# An antibody Fv against a Shewanella DUF5666 domain

An arginine in a target loop is the most distinctive residue of this site: in the starting model, it is met by both aromatic and acidic side chains from the antibody heavy chain. The target is a DUF5666 domain-containing protein from an unclassified Shewanella, and the sequence shown may be a single domain of it. The binder is a 230-residue Fv.

Target sequence: MKKLIKNTAIIITSSLIYLSSSAIAAEIEGVISSVDNQQQTIEIHNTKLLVDNRTRIENSRMNFSDLRPGMYVEVDYIYLNNKLVATEIDLDD

Starting heavy-chain and light-chain sequences: VH: EVQLVESGGGLVQPGGSLRLSCAASGYTFTSYFMNWVRQAPGKGLEWVGWIYPLAAVTTYAADFKRRFTFSLDTSKSTAYLQMNSLRAEDTAVYYCAKENDSDEPFGGYLDVWGQGTLVTVSS VL: DIQLTQSPSSLSASVGDRVTITCSASQDINKALNWYQQKPGKAPKVLIYFADTLQSGVPSRFSGSGSGTDFTLTISSLQPEDFATYYCQQSFSFPPTFGQGTKVEIK

Co-folded model of the target and the binder:
Amino acid sequence: MKKLIKNTAIIITSSLIYLSSSAIAAEIEGVISSVDNQQQTIEIHNTKLLVDNRTRIENSRMNFSDLRPGMYVEVDYIYLNNKLVATEIDLDD
Amino acid sequence: EVQLVESGGGLVQPGGSLRLSCAASGYTFTSYFMNWVRQAPGKGLEWVGWIYPLAAVTTYAADFKRRFTFSLDTSKSTAYLQMNSLRAEDTAVYYCAKENDSDEPFGGYLDVWGQGTLVTVSS
Amino acid sequence: DIQLTQSPSSLSASVGDRVTITCSASQDINKALNWYQQKPGKAPKVLIYFADTLQSGVPSRFSGSGSGTDFTLTISSLQPEDFATYYCQQSFSFPPTFGQGTKVEIK
Repeated sequence: MKKLIKNTAIIITSSLIYLSSSAIAAEIEGVISSVDNQQQTIEIHNTKLLVDNRTRIENSRMNFSDLRPGMYVEVDYIYLNNKLVATEIDLDD
Repeated sequence: EVQLVESGGGLVQPGGSLRLSCAASGYTFTSYFMNWVRQAPGKGLEWVGWIYPLAAVTTYAADFKRRFTFSLDTSKSTAYLQMNSLRAEDTAVYYCAKENDSDEPFGGYLDVWGQGTLVTVSS
Repeated sequence: DIQLTQSPSSLSASVGDRVTITCSASQDINKALNWYQQKPGKAPKVLIYFADTLQSGVPSRFSGSGSGTDFTLTISSLQPEDFATYYCQQSFSFPPTFGQGTKVEIK
């Protein structure tokens, strides 16, 4: 099973357009390896992503409590306050 | 001093369009979520959506995503709310509000609000 | 969506009274609950975040408590400037939602 993920950064700067950074916004795709209920995070390939009121899951059809290890997902996320915050999670079969 | 100033409200007919502005000052505009919240006369608070200016990432409450669009002018530290296909039930005071994030595991809170701008949709 | 139900919807109280407002969530939201004050004709102002953390500049007569589904805002000794409407708001799950509000009026 392929576990490679793509990180795509959207660059918004006052100066340069071609700067790429996973510290702004990106997309990751893969299998959820773990779910932490206390921190409200999911993990994909050693990348932990916060899931909270900022995160739409399956176009509002699912909650964090529905996420399980083994699900294949596509996650849009941003970097905020030294955290990666999921903004959109879609199940991708 | 952090300040948010909304503008662009007014009277509009059903089916019409209006663009609201939220001019921000006193903080790094791109580093914090900007929220839009509305309040119909005599009613409670209703979340409309947010934009994260650094990445231009937007999210809308389900009822608005077909009719409302957020945009930015980062050189002016200004967020915009474009409202289309307006209905009488869209009559409300519209606030922009800066989100602050904490070191705690969950979400943020709206620490600075603008004064609000009134949108009236009537024939 | 997570429903927040405030109790009471309104109350009348005198200056110096202890006032307690509750907020009940339709599911466990941990401590991801914020409290806002709104005076007539004004924007809301955050009082408390993460259930029990007082925002800078907010008087110490305000306090919050709770976790899970049941939360309380307390004003230990009501002052004339505290007559307002109070809203709870959850930050646990999309979309963010507000309680219906509690109006505190002078008796």

All structures here are predicted, and each binding outcome is computed from them rather than measured. Residues are numbered sequentially along each chain, not by an antibody numbering scheme. Every variant adds one mutation to the template, the best design at that point, and is compared with it.

In the starting model, heavy-chain Phe33 and Trp50 pack against target Arg54, while heavy-chain Glu99 and Asp101 form salt bridges with it. Heavy-chain Phe33 and Tyr52 also cover target Ile78 and Leu80. CDR-L3 runs alongside target Gln40 and the loop from Asn53 to Arg56.

## The light-chain loops

The first variant, light-chain p.Ser93Asn in CDR-L3, leaves predicted binding essentially unchanged. Serine only grazes target Asp52, Asn53 and Asn63, whereas asparagine packs against Asn63. The larger polar side chain fits, but it forms no hydrogen bond to the target and brings no clear benefit. The starting design remains the template.

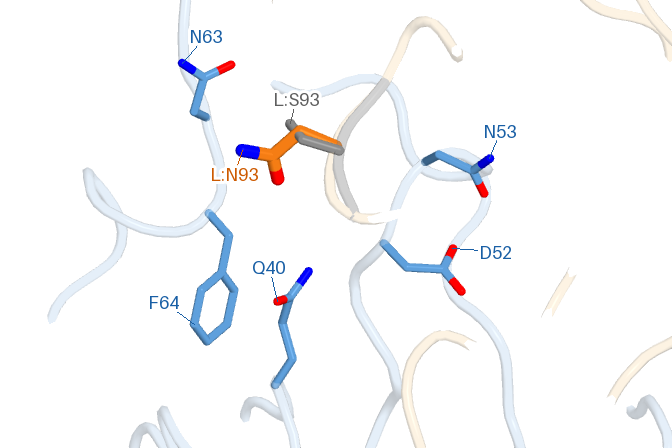
Light-chain p.Ser93Asn near target Asp52, Asn53 and Asn63, with the old side chain in gray, the new one in orange and target residues in blue. The close-ups each come from a single predicted structure, whose polar contacts are dashed; a bond that most other predictions lack is treated as absent in the text.

With light-chain p.Ala32Tyr in CDR-L1, the modelled interface deteriorates sharply. Alanine has no stable contact with the target, and the tyrosine variant cannot be placed on the target with confidence. No direct contact accounts for the loss. One possibility is that the bulky ring disturbs the neighbouring antibody loops that do reach the target.

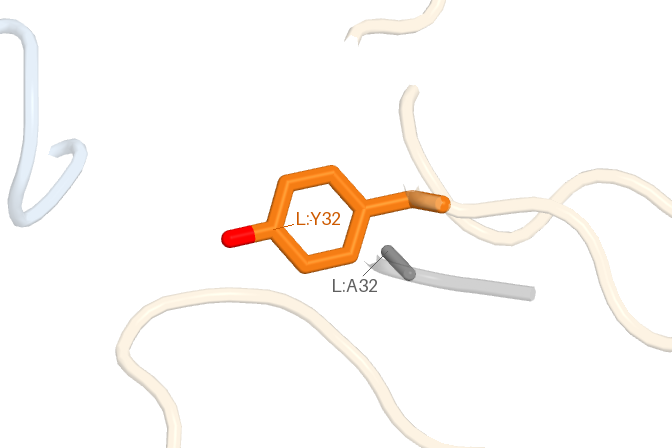
Light-chain p.Ala32Tyr, with no target residue close enough to be drawn.

Light-chain p.Pro96Arg in CDR-L3 produces a large predicted loss. Proline packs against target Asn53, and no reliable binding arrangement emerges once arginine replaces it. The mutation exchanges a compact ring that restrains the backbone for a long, positively charged chain. Crowding, a looser loop or repulsion from nearby target Arg54 could each contribute.

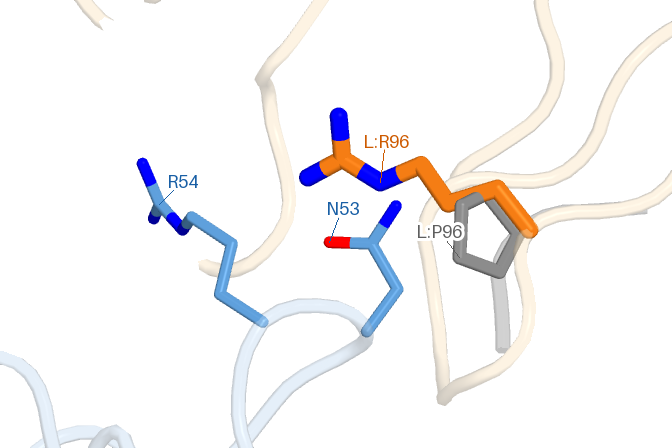
Light-chain p.Pro96Arg beside target Asn53 and Arg54, with the variant superimposed on the template's pose.

## The edge of CDR-H1 and CDR-H2

Heavy-chain p.Ser31Trp in CDR-H1 ranks worse than the template. Serine makes only glancing contact with target Leu80. Although a tryptophan could in principle cover such a hydrophobic residue, the position of this variant on the target is uncertain, which suggests that the large ring is poorly accommodated. The template is still the starting design.

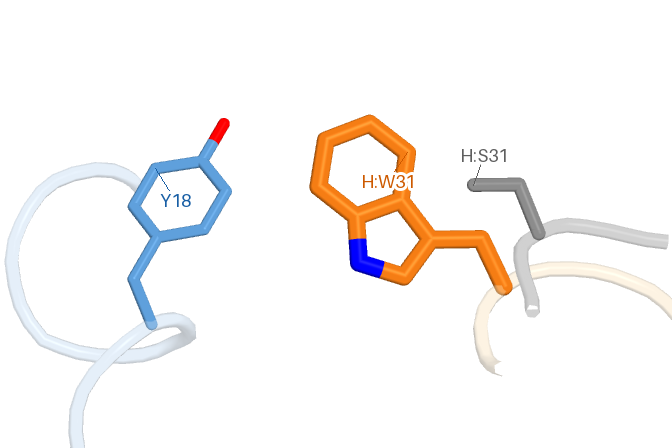
Heavy-chain p.Ser31Trp, shown with target Tyr18.

Predicted binding is stronger with heavy-chain p.Leu54Gly in CDR-H2. Leucine packs against Ile24 in a target loop, whereas glycine merely brushes target Ala23. Elsewhere, heavy-chain Tyr52 gains packing on target Ala23, heavy-chain Glu99 packs against target Arg54, and heavy-chain Glu104 gains a backbone hydrogen bond with target Lys83. The hydrogen bond from heavy-chain Asp101 to target Asn81 is lost.

Removing the side chain may let the surrounding residues settle more favourably, so a hydrophobic contact is not always worth keeping. This variant becomes the template.

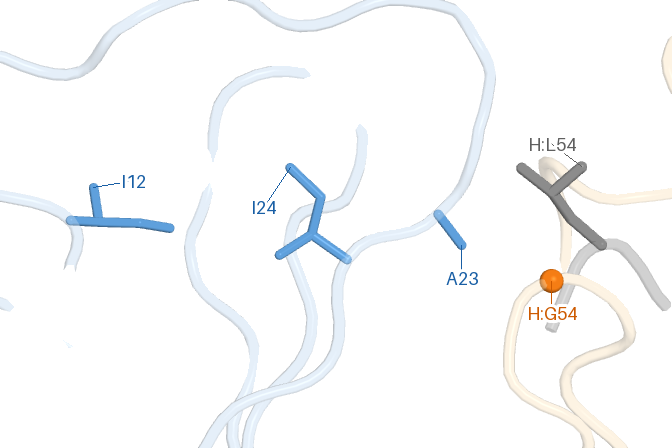
Heavy-chain p.Leu54Gly near target Ile12, Ala23 and Ile24.

Heavy-chain p.Ser31Asn ranks about level with the new template. Like serine, asparagine makes only marginal contact with target Leu80. Together with the tryptophan variant, this suggests a peripheral position that tolerates a modest polar side chain but gains nothing from extra bulk. Serine is retained.

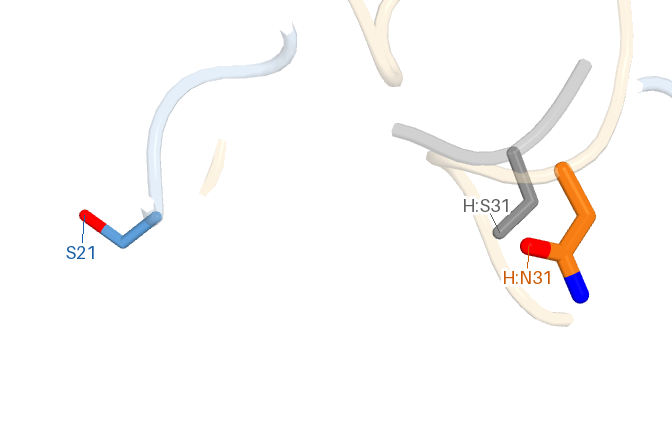
Heavy-chain p.Ser31Asn, shown with target Ser21.

## Around target Asn63 and Arg54

The modelled interface improves with light-chain p.Ser93Ala. In place of serine's faint contacts with target Asp52, Asn53 and Asn63, alanine packs against Asn63. Asparagine also makes this contact without a gain, albeit on an earlier template, so the contact alone does not explain the result. A small nonpolar group may fit here without the cost of partly burying an unpaired polar group. Alanine is carried forward.

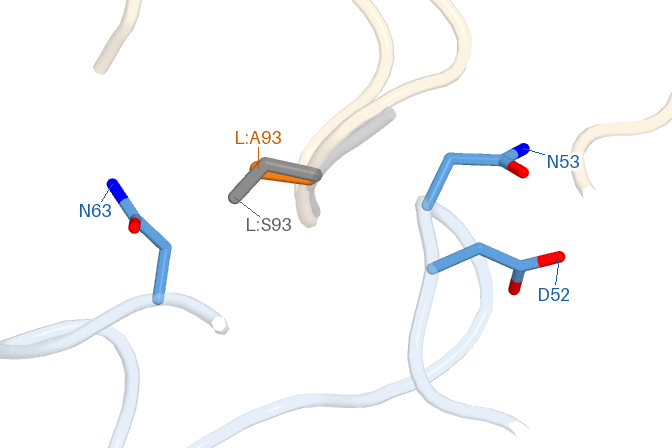
Light-chain p.Ser93Ala beside target Asp52, Asn53 and Asn63.

Heavy-chain p.Trp50Thr in CDR-H2 greatly reduces predicted binding. Tryptophan packs against target Arg54 and Thr87, while threonine keeps no lasting contact with the target. Heavy-chain Phe106 also loses its packing on target Leu50 and Asp52, and light-chain Gln27 loses its hydrogen bond to target Asn63.

New contacts do not compensate: heavy-chain Ala55 packs on target Ala25, heavy-chain Val57 packs on target Thr87, and heavy-chain Asp101 forms a salt bridge with target Lys83. Aromatic rings pair well with the flat, charged end of arginine, and threonine is probably too short to supply any equivalent support. Tryptophan stays in the template.

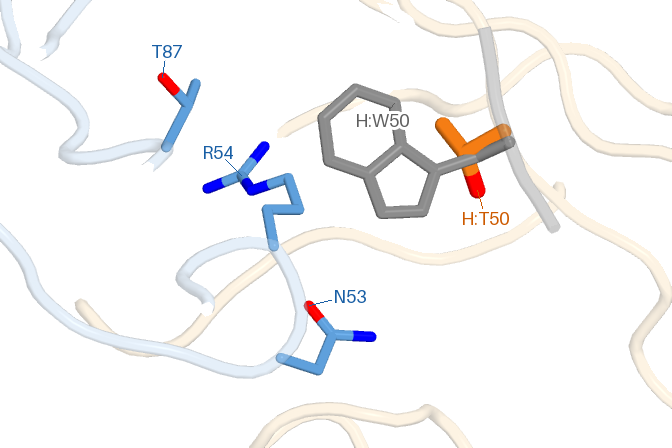
Heavy-chain p.Trp50Thr near target Asn53, Arg54 and Thr87.

For light-chain p.Gln27Arg in CDR-L1, predicted binding is weaker. Glutamine hydrogen-bonds to target Asn63, which arginine only skims. Light-chain Phe92 and Ala93 lose their packing on target Phe64 and Asn63, respectively. Heavy-chain Phe106 loses contact with target Asp52, although heavy-chain Asp101 gains a salt bridge with target Lys83. The neutral amide, which can both donate and accept hydrogen bonds, appears better matched to this polar patch than a longer, charged group. The mutation is not kept.

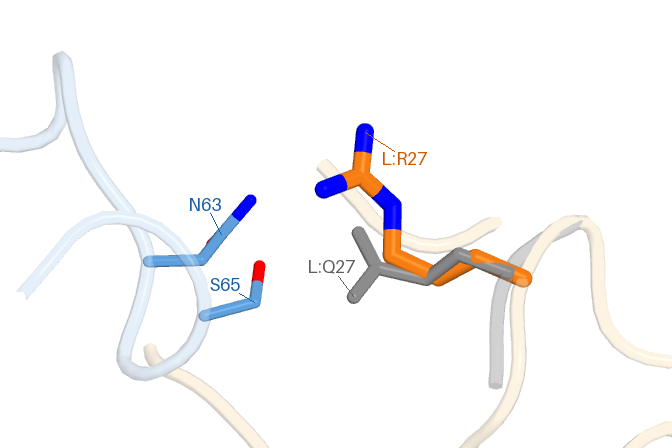
Light-chain p.Gln27Arg beside target Asn63 and Ser65.

## CDR-H3 and the target loop at Asn81

Heavy-chain p.Ser102Pro in CDR-H3 yields a predicted gain. In the current template, serine is only just in contact with target Lys83. Proline packs against target Leu80 and Asn81 and makes a backbone hydrogen bond with Lys83. Heavy-chain Asp103 gains a hydrogen bond to target Asn81, while heavy-chain Pro105 and Phe106 lose packing on target Gln39 and Asp52, respectively.

The proline ring offers nonpolar surface and restricts the backbone, plausibly holding CDR-H3 in a shape that suits this part of the target. It joins heavy-chain Gly54 and light-chain Ala93 in the template.

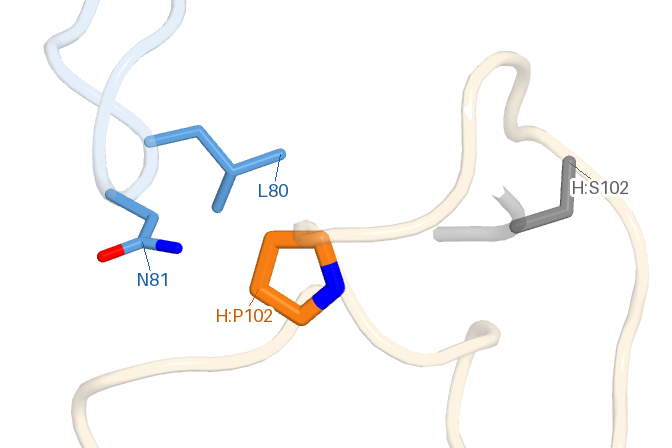
Heavy-chain p.Ser102Pro beside target Leu80 and Asn81, with the previous binder superimposed on the new pose.

## The light chain at target Gln40

Light-chain p.Asn30His in CDR-L1 ranks worse. Both side chains sit at the fringe of target Asn37 and Gln40, so their direct contacts do not explain the difference. The change appears in CDR-L3, where light-chain Ser91 loses both its packing on target Asn53 and their backbone-to-backbone hydrogen bond. The histidine ring may shift that adjacent loop, and asparagine is retained.

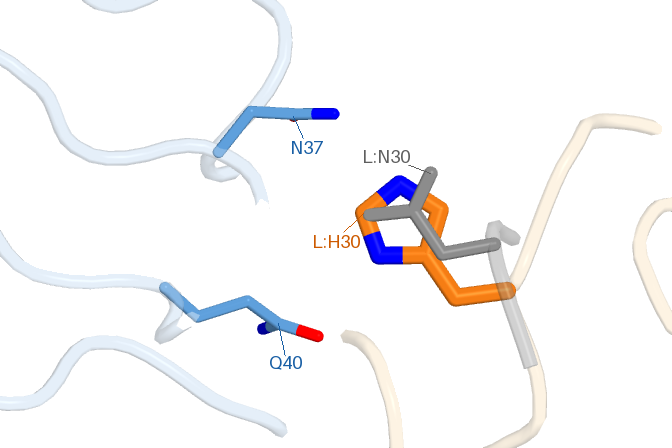
Light-chain p.Asn30His near target Asn37 and Gln40.

Predicted binding falls steeply with light-chain p.Phe92Asn in CDR-L3. Phenylalanine packs against Gln40 on a target strand and Phe64 in a target helix. Asparagine hydrogen-bonds to Gln40 but provides none of that packing, and heavy-chain Asp103 loses its hydrogen bond to target Asn81. A polar contact seems a poor substitute for a ring broad enough to span the two target residues. The template is unchanged.

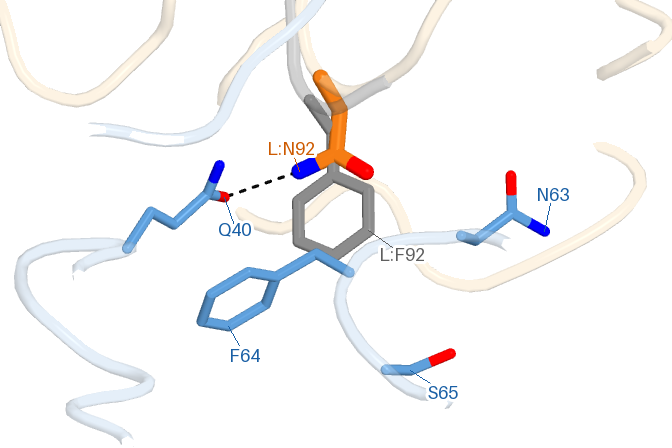
Light-chain p.Phe92Asn among target Gln40, Asn63, Phe64 and Ser65.

## The heavy-chain aromatics at target Arg54

Heavy-chain p.Phe33Trp in CDR-H1 ranks far worse. Phenylalanine lies against target Arg54, Ile78 and Leu80, linking the arginine to the hydrophobic strand beside it. With tryptophan, the prediction does not settle on a dependable complex. Aromatic character is conserved, so the likely difficulty is the size or shape of the indole in a closely fitted space. Phenylalanine stays.

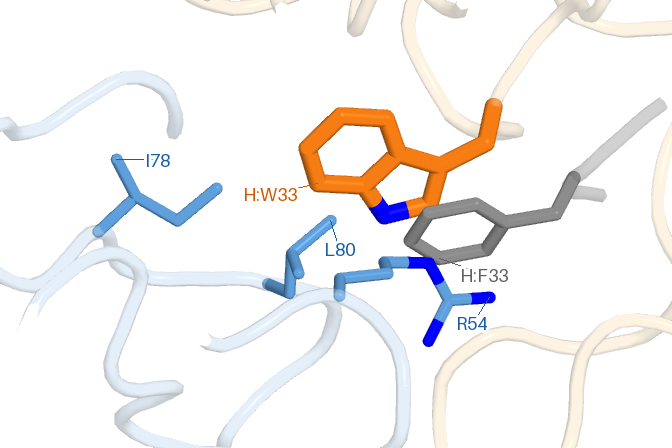
Heavy-chain p.Phe33Trp beside target Arg54, Ile78 and Leu80.

With heavy-chain p.Trp50Tyr, predicted binding is improved. Tryptophan packs on target Arg54 and Thr87, whereas tyrosine packs on Arg54 and adds a hydrogen bond to its backbone. Heavy-chain Val57 takes over the contact with target Thr87, and heavy-chain Tyr52 loses its packing on target Leu80.

Unlike threonine, tyrosine preserves an aromatic face against the arginine, and unlike tryptophan it has a hydroxyl at its tip. That combination probably accounts for the order of the residues tested here. This variant becomes the template.

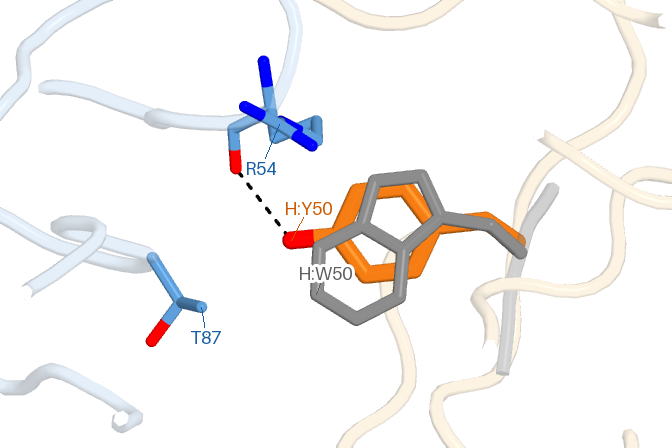
Heavy-chain p.Trp50Tyr beside target Arg54 and Thr87.

## CDR-L1 and CDR-L3 at target Gln40

Applied to this template, light-chain p.Asn30His causes a large predicted loss. Asparagine still touches target Asn37 and Gln40 only lightly, but this time the histidine variant has no trustworthy placement. The mutation is unfavourable on both templates, although the contacts do not show why the penalty is greater here. It is again discarded.

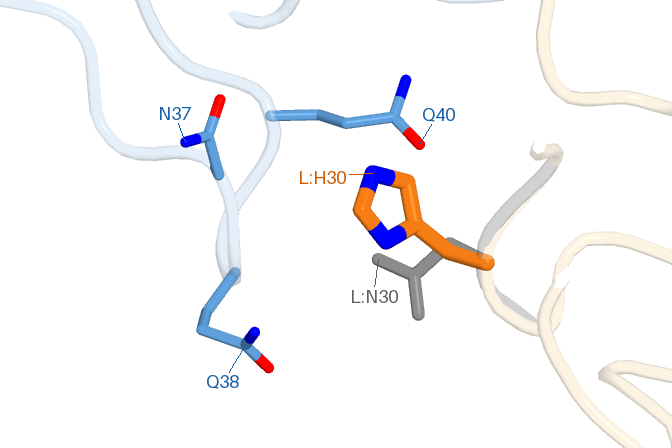
Light-chain p.Asn30His near target Asn37, Gln38 and Gln40, with the variant superimposed on the template's pose.

Light-chain p.Phe92Ser makes predicted binding much weaker. Phenylalanine packs on target Gln40 and Phe64 and forms a backbone hydrogen bond with Gln40, while the serine variant yields no convincing complex. Serine could in principle make the same backbone bond, so the missing ring is the more likely cause. This agrees with the asparagine variant, and phenylalanine is kept.

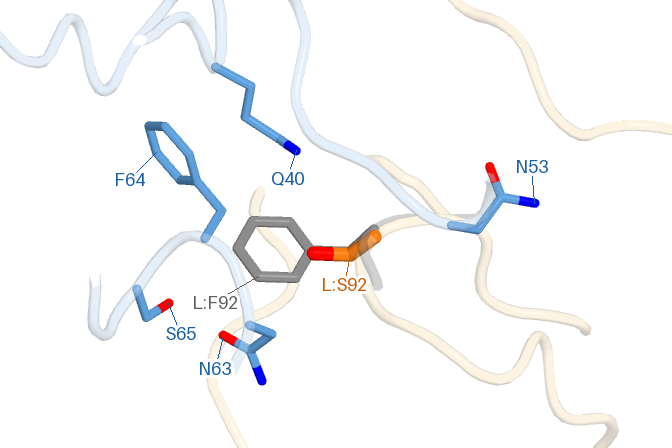
Light-chain p.Phe92Ser near target Gln40, Asn53, Asn63, Phe64 and Ser65, with the variant superimposed on the template's pose.

## The resulting interface

The best design carries heavy-chain p.Trp50Tyr, p.Leu54Gly and p.Ser102Pro together with light-chain p.Ser93Ala. It ranks far better than the starting design, and its interface is predicted with confidence.

Final heavy-chain and light-chain sequences: VH: EVQLVESGGGLVQPGGSLRLSCAASGYTFTSYFMNWVRQAPGKGLEWVGYIYPGAAVTTYAADFKRRFTFSLDTSKSTAYLQMNSLRAEDTAVYYCAKENDPDEPFGGYLDVWGQGTLVTVSS VL: DIQLTQSPSSLSASVGDRVTITCSASQDINKALNWYQQKPGKAPKVLIYFADTLQSGVPSRFSGSGSGTDFTLTISSLQPEDFATYYCQQSFAFPPTFGQGTKVEIK

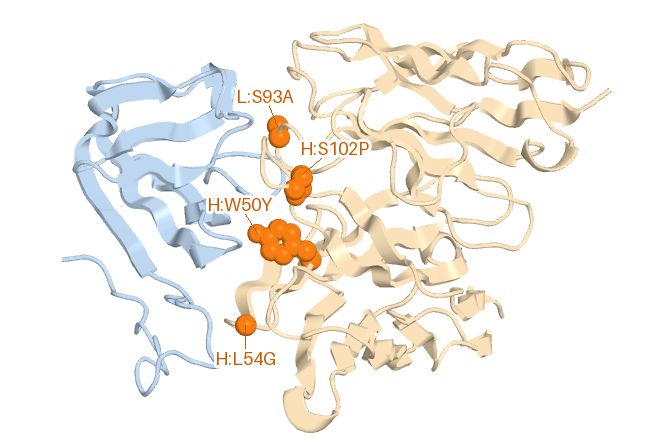
The final complex, with the target in pale blue, the binder in pale orange and the side chains that differ from the start as orange spheres.

The predictions favour a binder that surrounds target Arg54 with well-fitted aromatic rings and negative charge. Tyrosine is preferred at heavy-chain position 50, and phenylalanine at heavy-chain position 33, where it also covers target Ile78 and Leu80. Heavy-chain Glu99 and Asp101 supply the salt bridges, with Asp101 also reaching target Lys83, although neither is tested by mutation. Proline at heavy-chain position 102 suits the segment from target Leu80 to Lys83, and glycine is favoured over leucine at heavy-chain position 54.

On the light chain, the models favour an aromatic ring at position 92 against target Gln40 and Phe64, a small nonpolar residue at position 93, and a neutral amide at position 27 for target Asn63 and Ser65. Light-chain Ser91, Phe94 and Pro96 pack around target Asn53.

The predictions disfavour small polar replacements for the rings at heavy-chain position 50 and light-chain position 92, as well as arginine at light-chain positions 27 and 96. They also argue against added bulk at heavy-chain positions 31 and 33 and light-chain positions 30 and 32, even where the existing side chain makes little or no contact with the target.